# Mutations in a minibinder against a SUF system NifU family Fe-S cluster assembly protein

Target, from Chloroflexota: MSGLYKEHILDHYANPRNWGRLDSPDIAADADDPSCGDQVHLEIDLDSDGRVAQVAFEGEGCIISMASTSLFTEYIKGKTVAELEAISEDDVLRVLNAPVGSGRRRCALTPLRALQAGLREYRERAQRDAKNN

Starting binder, 93 residues: SRYLEEFKEEVERYARDDEDAALEAVERLIDAAEGAGEDYLDEIREIAEILLRYVARYDGNMRLRSLRREMESLEDIILVLSYLRYVLRRRRQ

The starting binder meets the target mainly through helices 4 and 5. Binder L67 and L79 cover a hydrophobic patch formed by target I63 and I64, while binder E70 rests against target C62 and hydrogen-bonds to the backbone of target I63. Binder Y83 lies on target L10 and Y13, and binder Y86 on target A14. Salt bridges join binder R63 to target E60 and binder D76 to target R104.

All structures and binding outcomes here are computational predictions, not experimental measurements. Each mutant is made from the running best binder and compared with it.

## 1. R63→P and E72→Y

The mutant carrying R63→P and E72→Y is predicted to bind better and becomes the running best. Both mutations lie in loops. Position 63 trades its salt bridge with target E60 for a light touch on target Y13, and position 72, previously without a stable contact, grazes target R104. Binder S66 gains a hydrogen bond to the target G61 backbone, and binder E70 now packs against target I63. The rigid proline may help seat the adjoining helix 4.

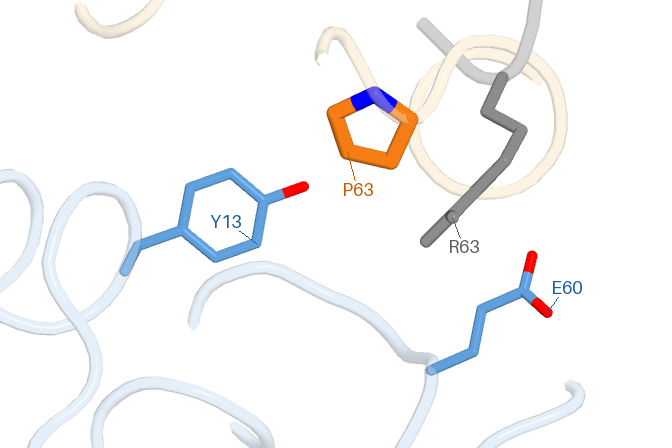
R63→P with target Y13 and E60, showing the old side chain in gray, the new one in orange and target residues in blue. Only one of the repeated predictions is pictured each time, with dashes for its possible hydrogen bonds; the text follows the consensus of the predictions, so the two can differ.

## 2. E49→G, R65→A and L79→I

Together, E49→G, R65→A and L79→I are disfavored by the calculation and are dropped. In helix 5, I79 keeps the leucine's contact with target I63 but misses target I64, although binder P63 and Y86 gain contacts. Positions 49 and 65 have no lasting target contact before or after. Glycine could destabilize helix 3, so the loss cannot be assigned to position 79.

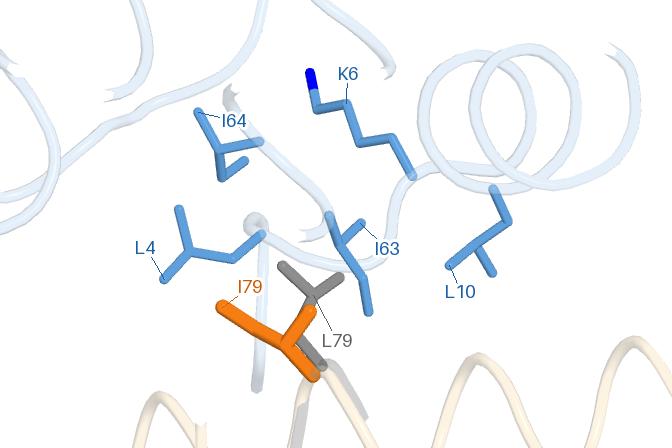
L79→I with target L4, K6, L10, I63 and I64.

## 3. S66→Q

With S66→Q, the modelled interaction gets stronger, and the mutation is kept. This helix 4 position exchanges a hydrogen bond to the target G61 backbone for packing against the same residue. Glycine leaves its backbone exposed, and the longer glutamine probably covers that surface better than serine does.

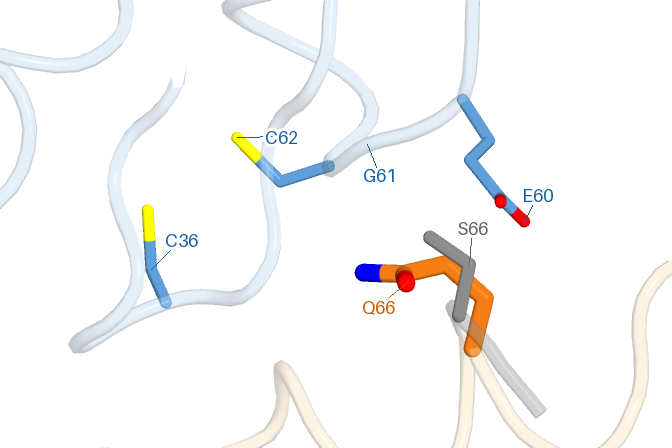
S66→Q beside target C36, E60, G61 and C62.

## 4. P63→M, E70→L and L79→Y

The predicted effect of P63→M, E70→L and L79→Y is strongly negative, and none is retained. The mutant cannot be placed reliably on the target, so only the old contacts offer clues. Leucine cannot reproduce a glutamate side chain's hydrogen bonding near target I63, tyrosine may be too bulky for the patch at target I63 and I64, and methionine removes the proline's restraint on the loop.

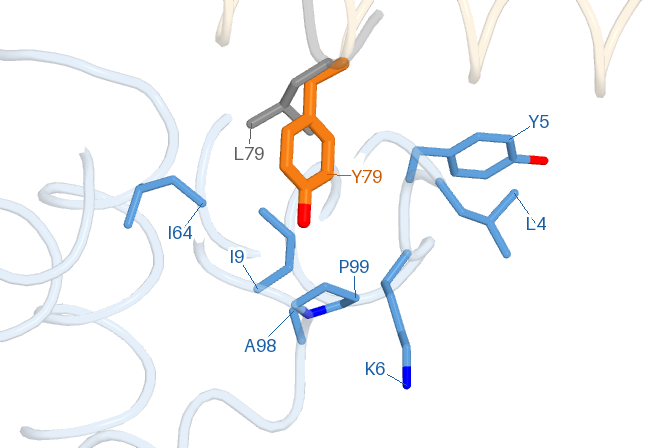
L79→Y with target residues including Y5, I9 and I64.

## 5. L52→I, L79→I and R85→Y

Combining L52→I, L79→I and R85→Y is computed to be favorable, and all three are carried forward. Here I79 reaches target Y5 as well as I63 and I64. Nearby on helix 5, Y85 lies against target L4, where the arginine had no stable partner. Position 52 in helix 3 stays out of the interface.

Binder E27 and I30 in helix 2 also pick up target M1, and I30 meets target G3, while binder Y83 leaves target L10. Engagement of the target's N-terminus plausibly explains the gain, though no mutation can be credited alone.

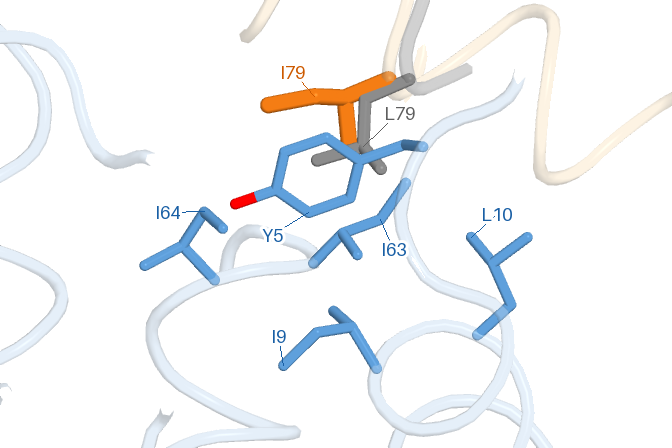
L79→I with target Y5, I9, L10, I63 and I64.

## 6. Q66→I, Y72→E and Y83→E

The Q66→I, Y72→E and Y83→E mutant is predicted to bind far worse and is discarded. No dependable bound arrangement emerges. In the running best, Y83 on helix 5 covers target Y13 and I63, a largely nonpolar surface that should suit a carboxylate poorly. Changes to the contacts of Q66 with target G61, or of Y72 with target S35 and R104, may also contribute.

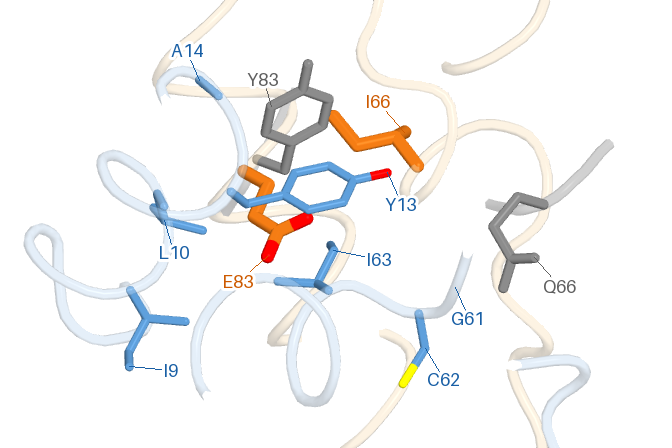
Y83→E and Q66→I, laid onto the earlier design's pose, with target residues including L10, Y13, G61 and I63.

## 7. D31→N and I79→P

D31→N with I79→P is heavily disfavored, leaving the running best unchanged. P79 keeps target Y5 but loses target I63 and I64, and binder E70 loses its packing on target I63 and its backbone hydrogen bond to target R104. Proline lacks an amide hydrogen and probably distorts helix 5. Position 31 in helix 2 merely shifts a faint contact from target M1 to S2.

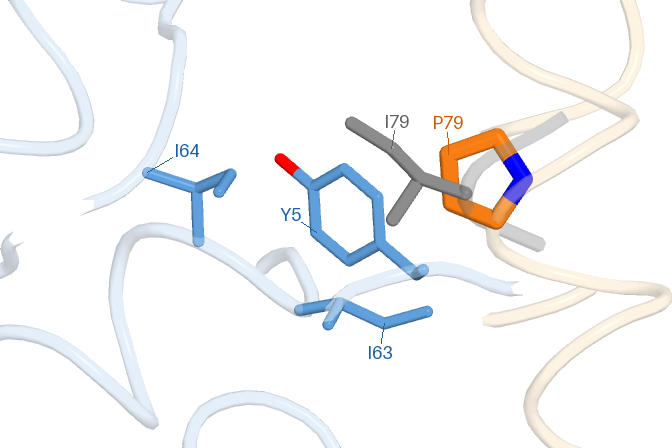
I79→P facing target Y5, I63 and I64.

## 8. P63→R

On reverting the loop with P63→R, the modelled interaction gets weaker, so proline stays. Arginine packs against target Y13, which proline only grazes, and hydrogen-bonds to its backbone. However, binder Q66 and E70 lose their packing on target G61 and I63, respectively. This isolated change suggests that the seating of helix 4 outweighs extra contacts from the loop.

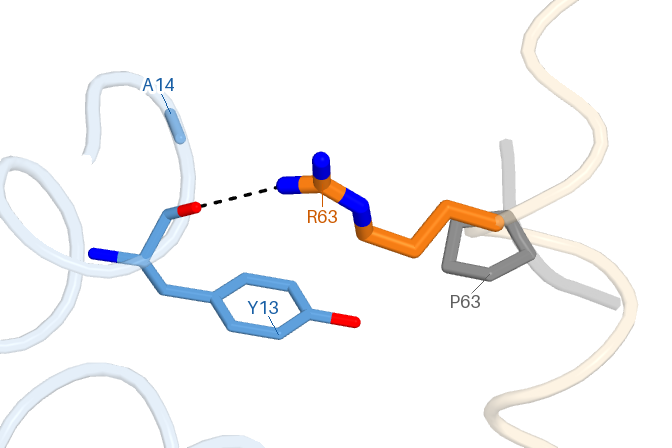
P63→R near target Y13 and A14.

## 9. E34→Q and V80→M

E34→Q and V80→M are computed to be highly unfavorable as a pair and are not kept. Local changes are modest: Q34 in helix 2 settles more closely on target G3, and M80 in helix 5, like valine, only brushes target I63. Binder E70, however, loses its hydrogen bond and packing with target I63 and lies near the like-charged target D38. The larger methionine may shift the binder's helices, making the damage indirect.

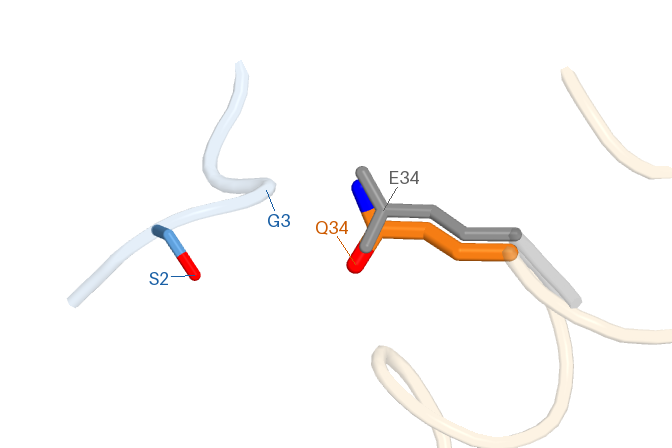
E34→Q beside target S2 and G3.

## 10. E34→T and I79→R

For E34→T with I79→R, the predicted effect is strongly negative, and the running best stands. R79 still meets target Y5 and I64, but it loses target I63, as does binder Y83. It also brings a positive charge to a hydrophobic patch beside target R104, a likely source of repulsion. T34, like the glutamate, makes only marginal contact.

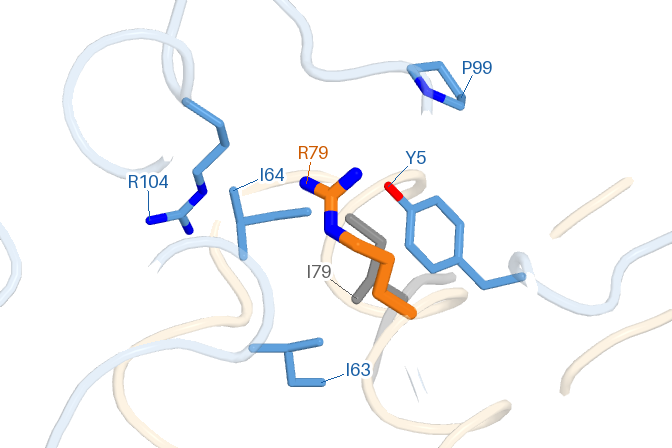
I79→R with target Y5, I63, I64, P99 and R104.

## 11. E70→I and Y85→F

A mutant with E70→I and Y85→F is predicted to bind much worse and is set aside. Its position on the target is too uncertain to assign contacts. Phenylalanine preserves the ring that lay on target L4, whereas isoleucine puts a nonpolar side chain where glutamate hydrogen-bonded to the target I63 backbone. Position 70 is therefore the likelier cause, in keeping with mutant 4, although neither mutant isolates it.

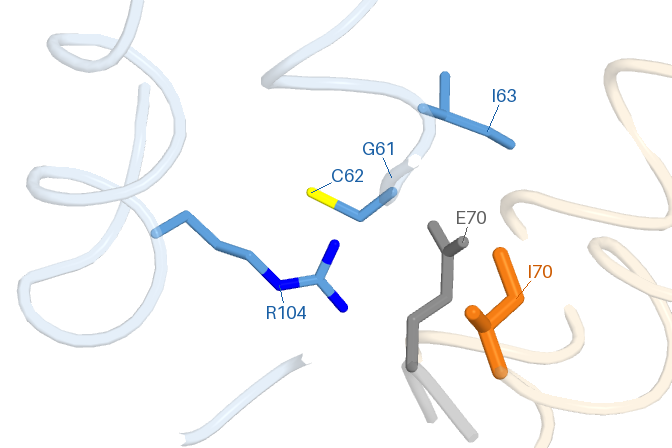
E70→I with target G61, C62, I63 and R104.

## 12. I30→Q

I30→Q alone makes the modelled interaction much weaker, and isoleucine is retained. I30 packs against target M1 and G3, while glutamine only skims target S2 and G3. Closer contact between binder P63 and target Y13 does not compensate. A hydrophobic side chain seems preferred here, whether to hold the target's N-terminus or to support helix 2 within the binder.

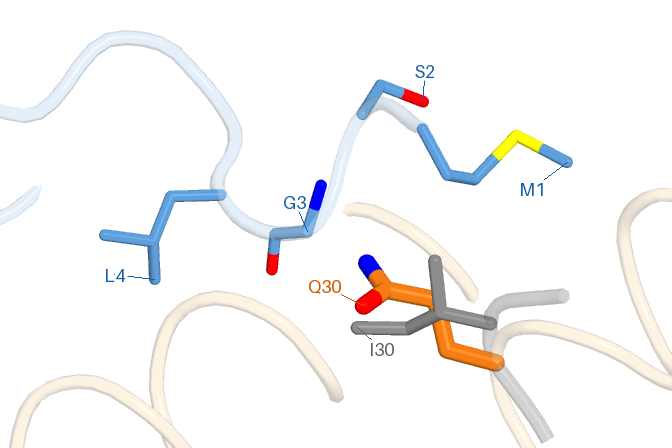
I30→Q next to target M1, S2, G3 and L4.

## 13. I30→V and Q66→V

The calculation disfavors I30→V with Q66→V, and both are dropped. The shorter V30 keeps target G3 but no longer reaches target M1. V66 contacts target E60 as well as G61, and binder R65 and R69 form salt bridges with target E60. Such bridges may be worth little when exposed to water, and valine's low helix propensity could be a cost at both positions.

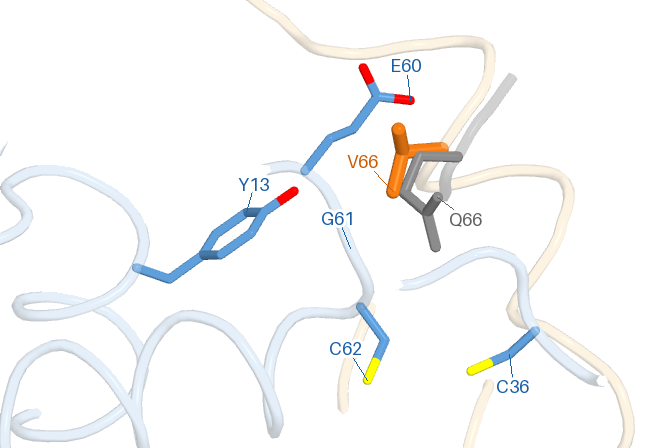
Q66→V with target Y13, C36, E60, G61 and C62.

## 14. Q66→R and I79→L

Q66→R with I79→L is computed to be very unfavorable and is not adopted. R66 keeps target G61 and adds a salt bridge to target D38 and hydrogen bonds to the target C36 and G37 backbones. L79 has the same partners as isoleucine. Yet binder E70 stops packing against target I63, and binder S82 loses its packing and hydrogen bond with target Y5. The new polar contacts apparently come at the expense of the central fit.

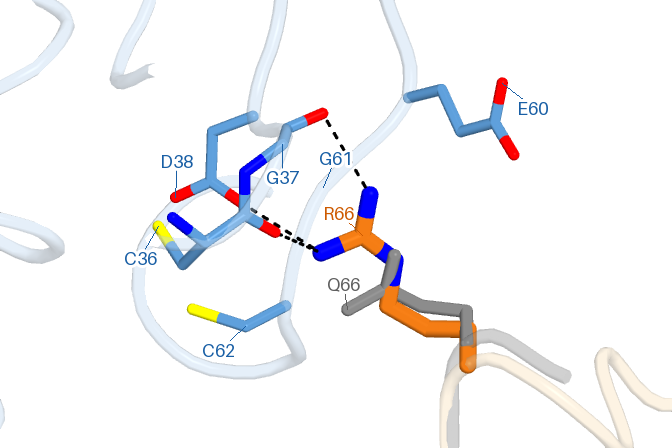
Q66→R with target residues including C36, G37, D38 and G61.

## 15. E34→Y and R90→S

The predicted effect of E34→Y and R90→S is about neutral, so the running best is unchanged. Y34 turns faint contacts with target S2 and G3 into close packing and a hydrogen bond to the G3 backbone. Meanwhile, binder I30 loses target M1 and G3, and position 90 in helix 5 gives up its salt bridge to target E7. The gains and losses may cancel.

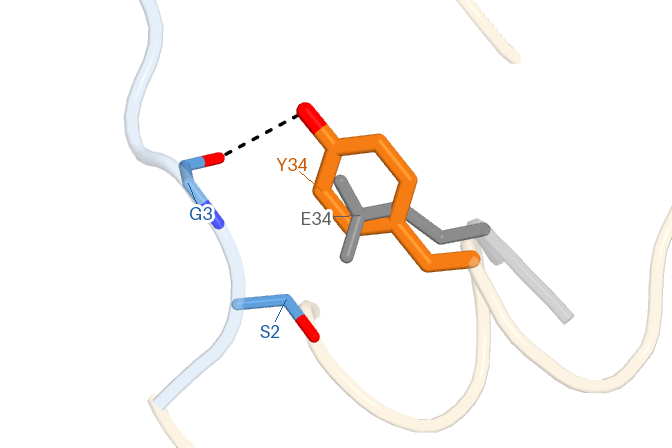
E34→Y beside target S2 and G3.

## 16. E75→Q and D76→E

With E75→Q and D76→E in helix 5, the mutant is predicted to bind worse, and neither is kept. Q75 loses a slight contact with target G101. E76 maintains the salt bridge to target R104 and adds packing, and binder Y72 also engages that arginine, but binder I79 comes away from target I64. The longer acid may ease the helix off the hydrophobic patch.

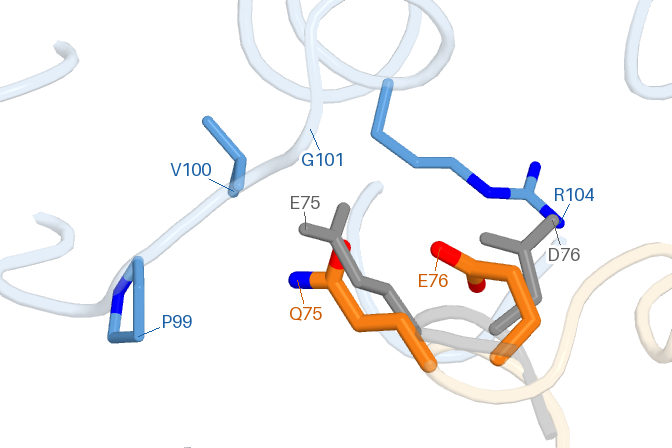
D76→E and E75→Q with target P99, V100, G101 and R104.

## 17. Y72→V and R90→K

Y72→V with R90→K is favored by the calculation, and both are kept. In the loop, tyrosine grazes target S35 and R104, and valine grazes only the latter. K90 has no stable contact in place of the arginine's salt bridge to target E7. These contacts do not explain the improvement.

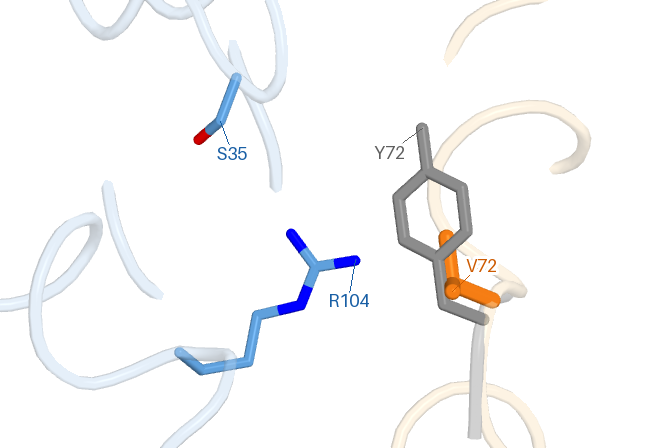
Y72→V near target S35 and R104.

## The overall best design and the target's preferences

Mutant 17 is the overall best: SRYLEEFKEEVERYARDDEDAALEAVERLIDAAEGAGEDYLDEIREIAEILIRYVARYDGNMPLRQLRREMVSLEDIIIVLSYLYYVLRKRRQ

It carries L52→I, R63→P, S66→Q, E72→V, L79→I, R85→Y and R90→K. It is predicted to bind far better than the starting design, with a confidently modelled interface.

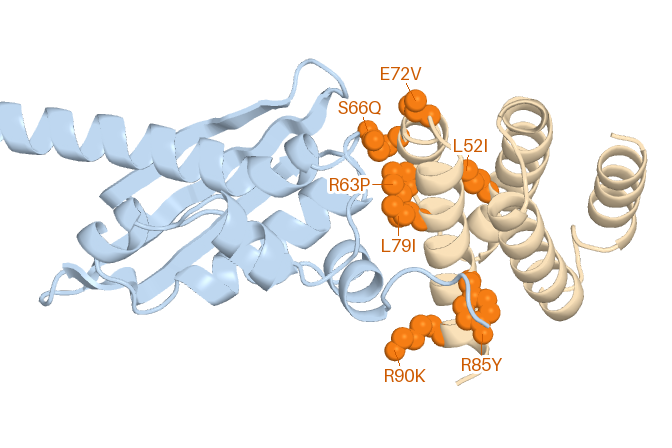
The final complex, with the target in pale blue, the binder in pale orange and side chains that differ from the start as orange spheres.

The predictions favor nonpolar cover for target Y5, Y13, I63 and I64, supplied by binder L67, an aliphatic I79 and an aromatic Y83. Beside these, binder E70 hydrogen-bonds to the target I63 backbone, and every mutant that replaces it or loosens its packing there is disfavored. Single mutations support proline over arginine at binder position 63, glutamine over serine at 66 and isoleucine over glutamine at 30.

Around this center, the favored design holds the target's N-terminus with binder E27, I30 and an aromatic Y85. The small, polar binder S82 hydrogen-bonds to the target Y5 backbone, and binder Y86 combines ring packing with hydrogen bonds to target D11 and N15. Binder D76 and R89 pair with the opposite charges of target R104 and E7.

Mostly on the evidence of combined mutations, the predictions argue against proline, charge or an aromatic ring at binder position 79, an acid at 83 and a nonpolar residue at 70. They favor preserving the fit around target I63 and I64 over adding hydrogen bonds or salt bridges at its edge.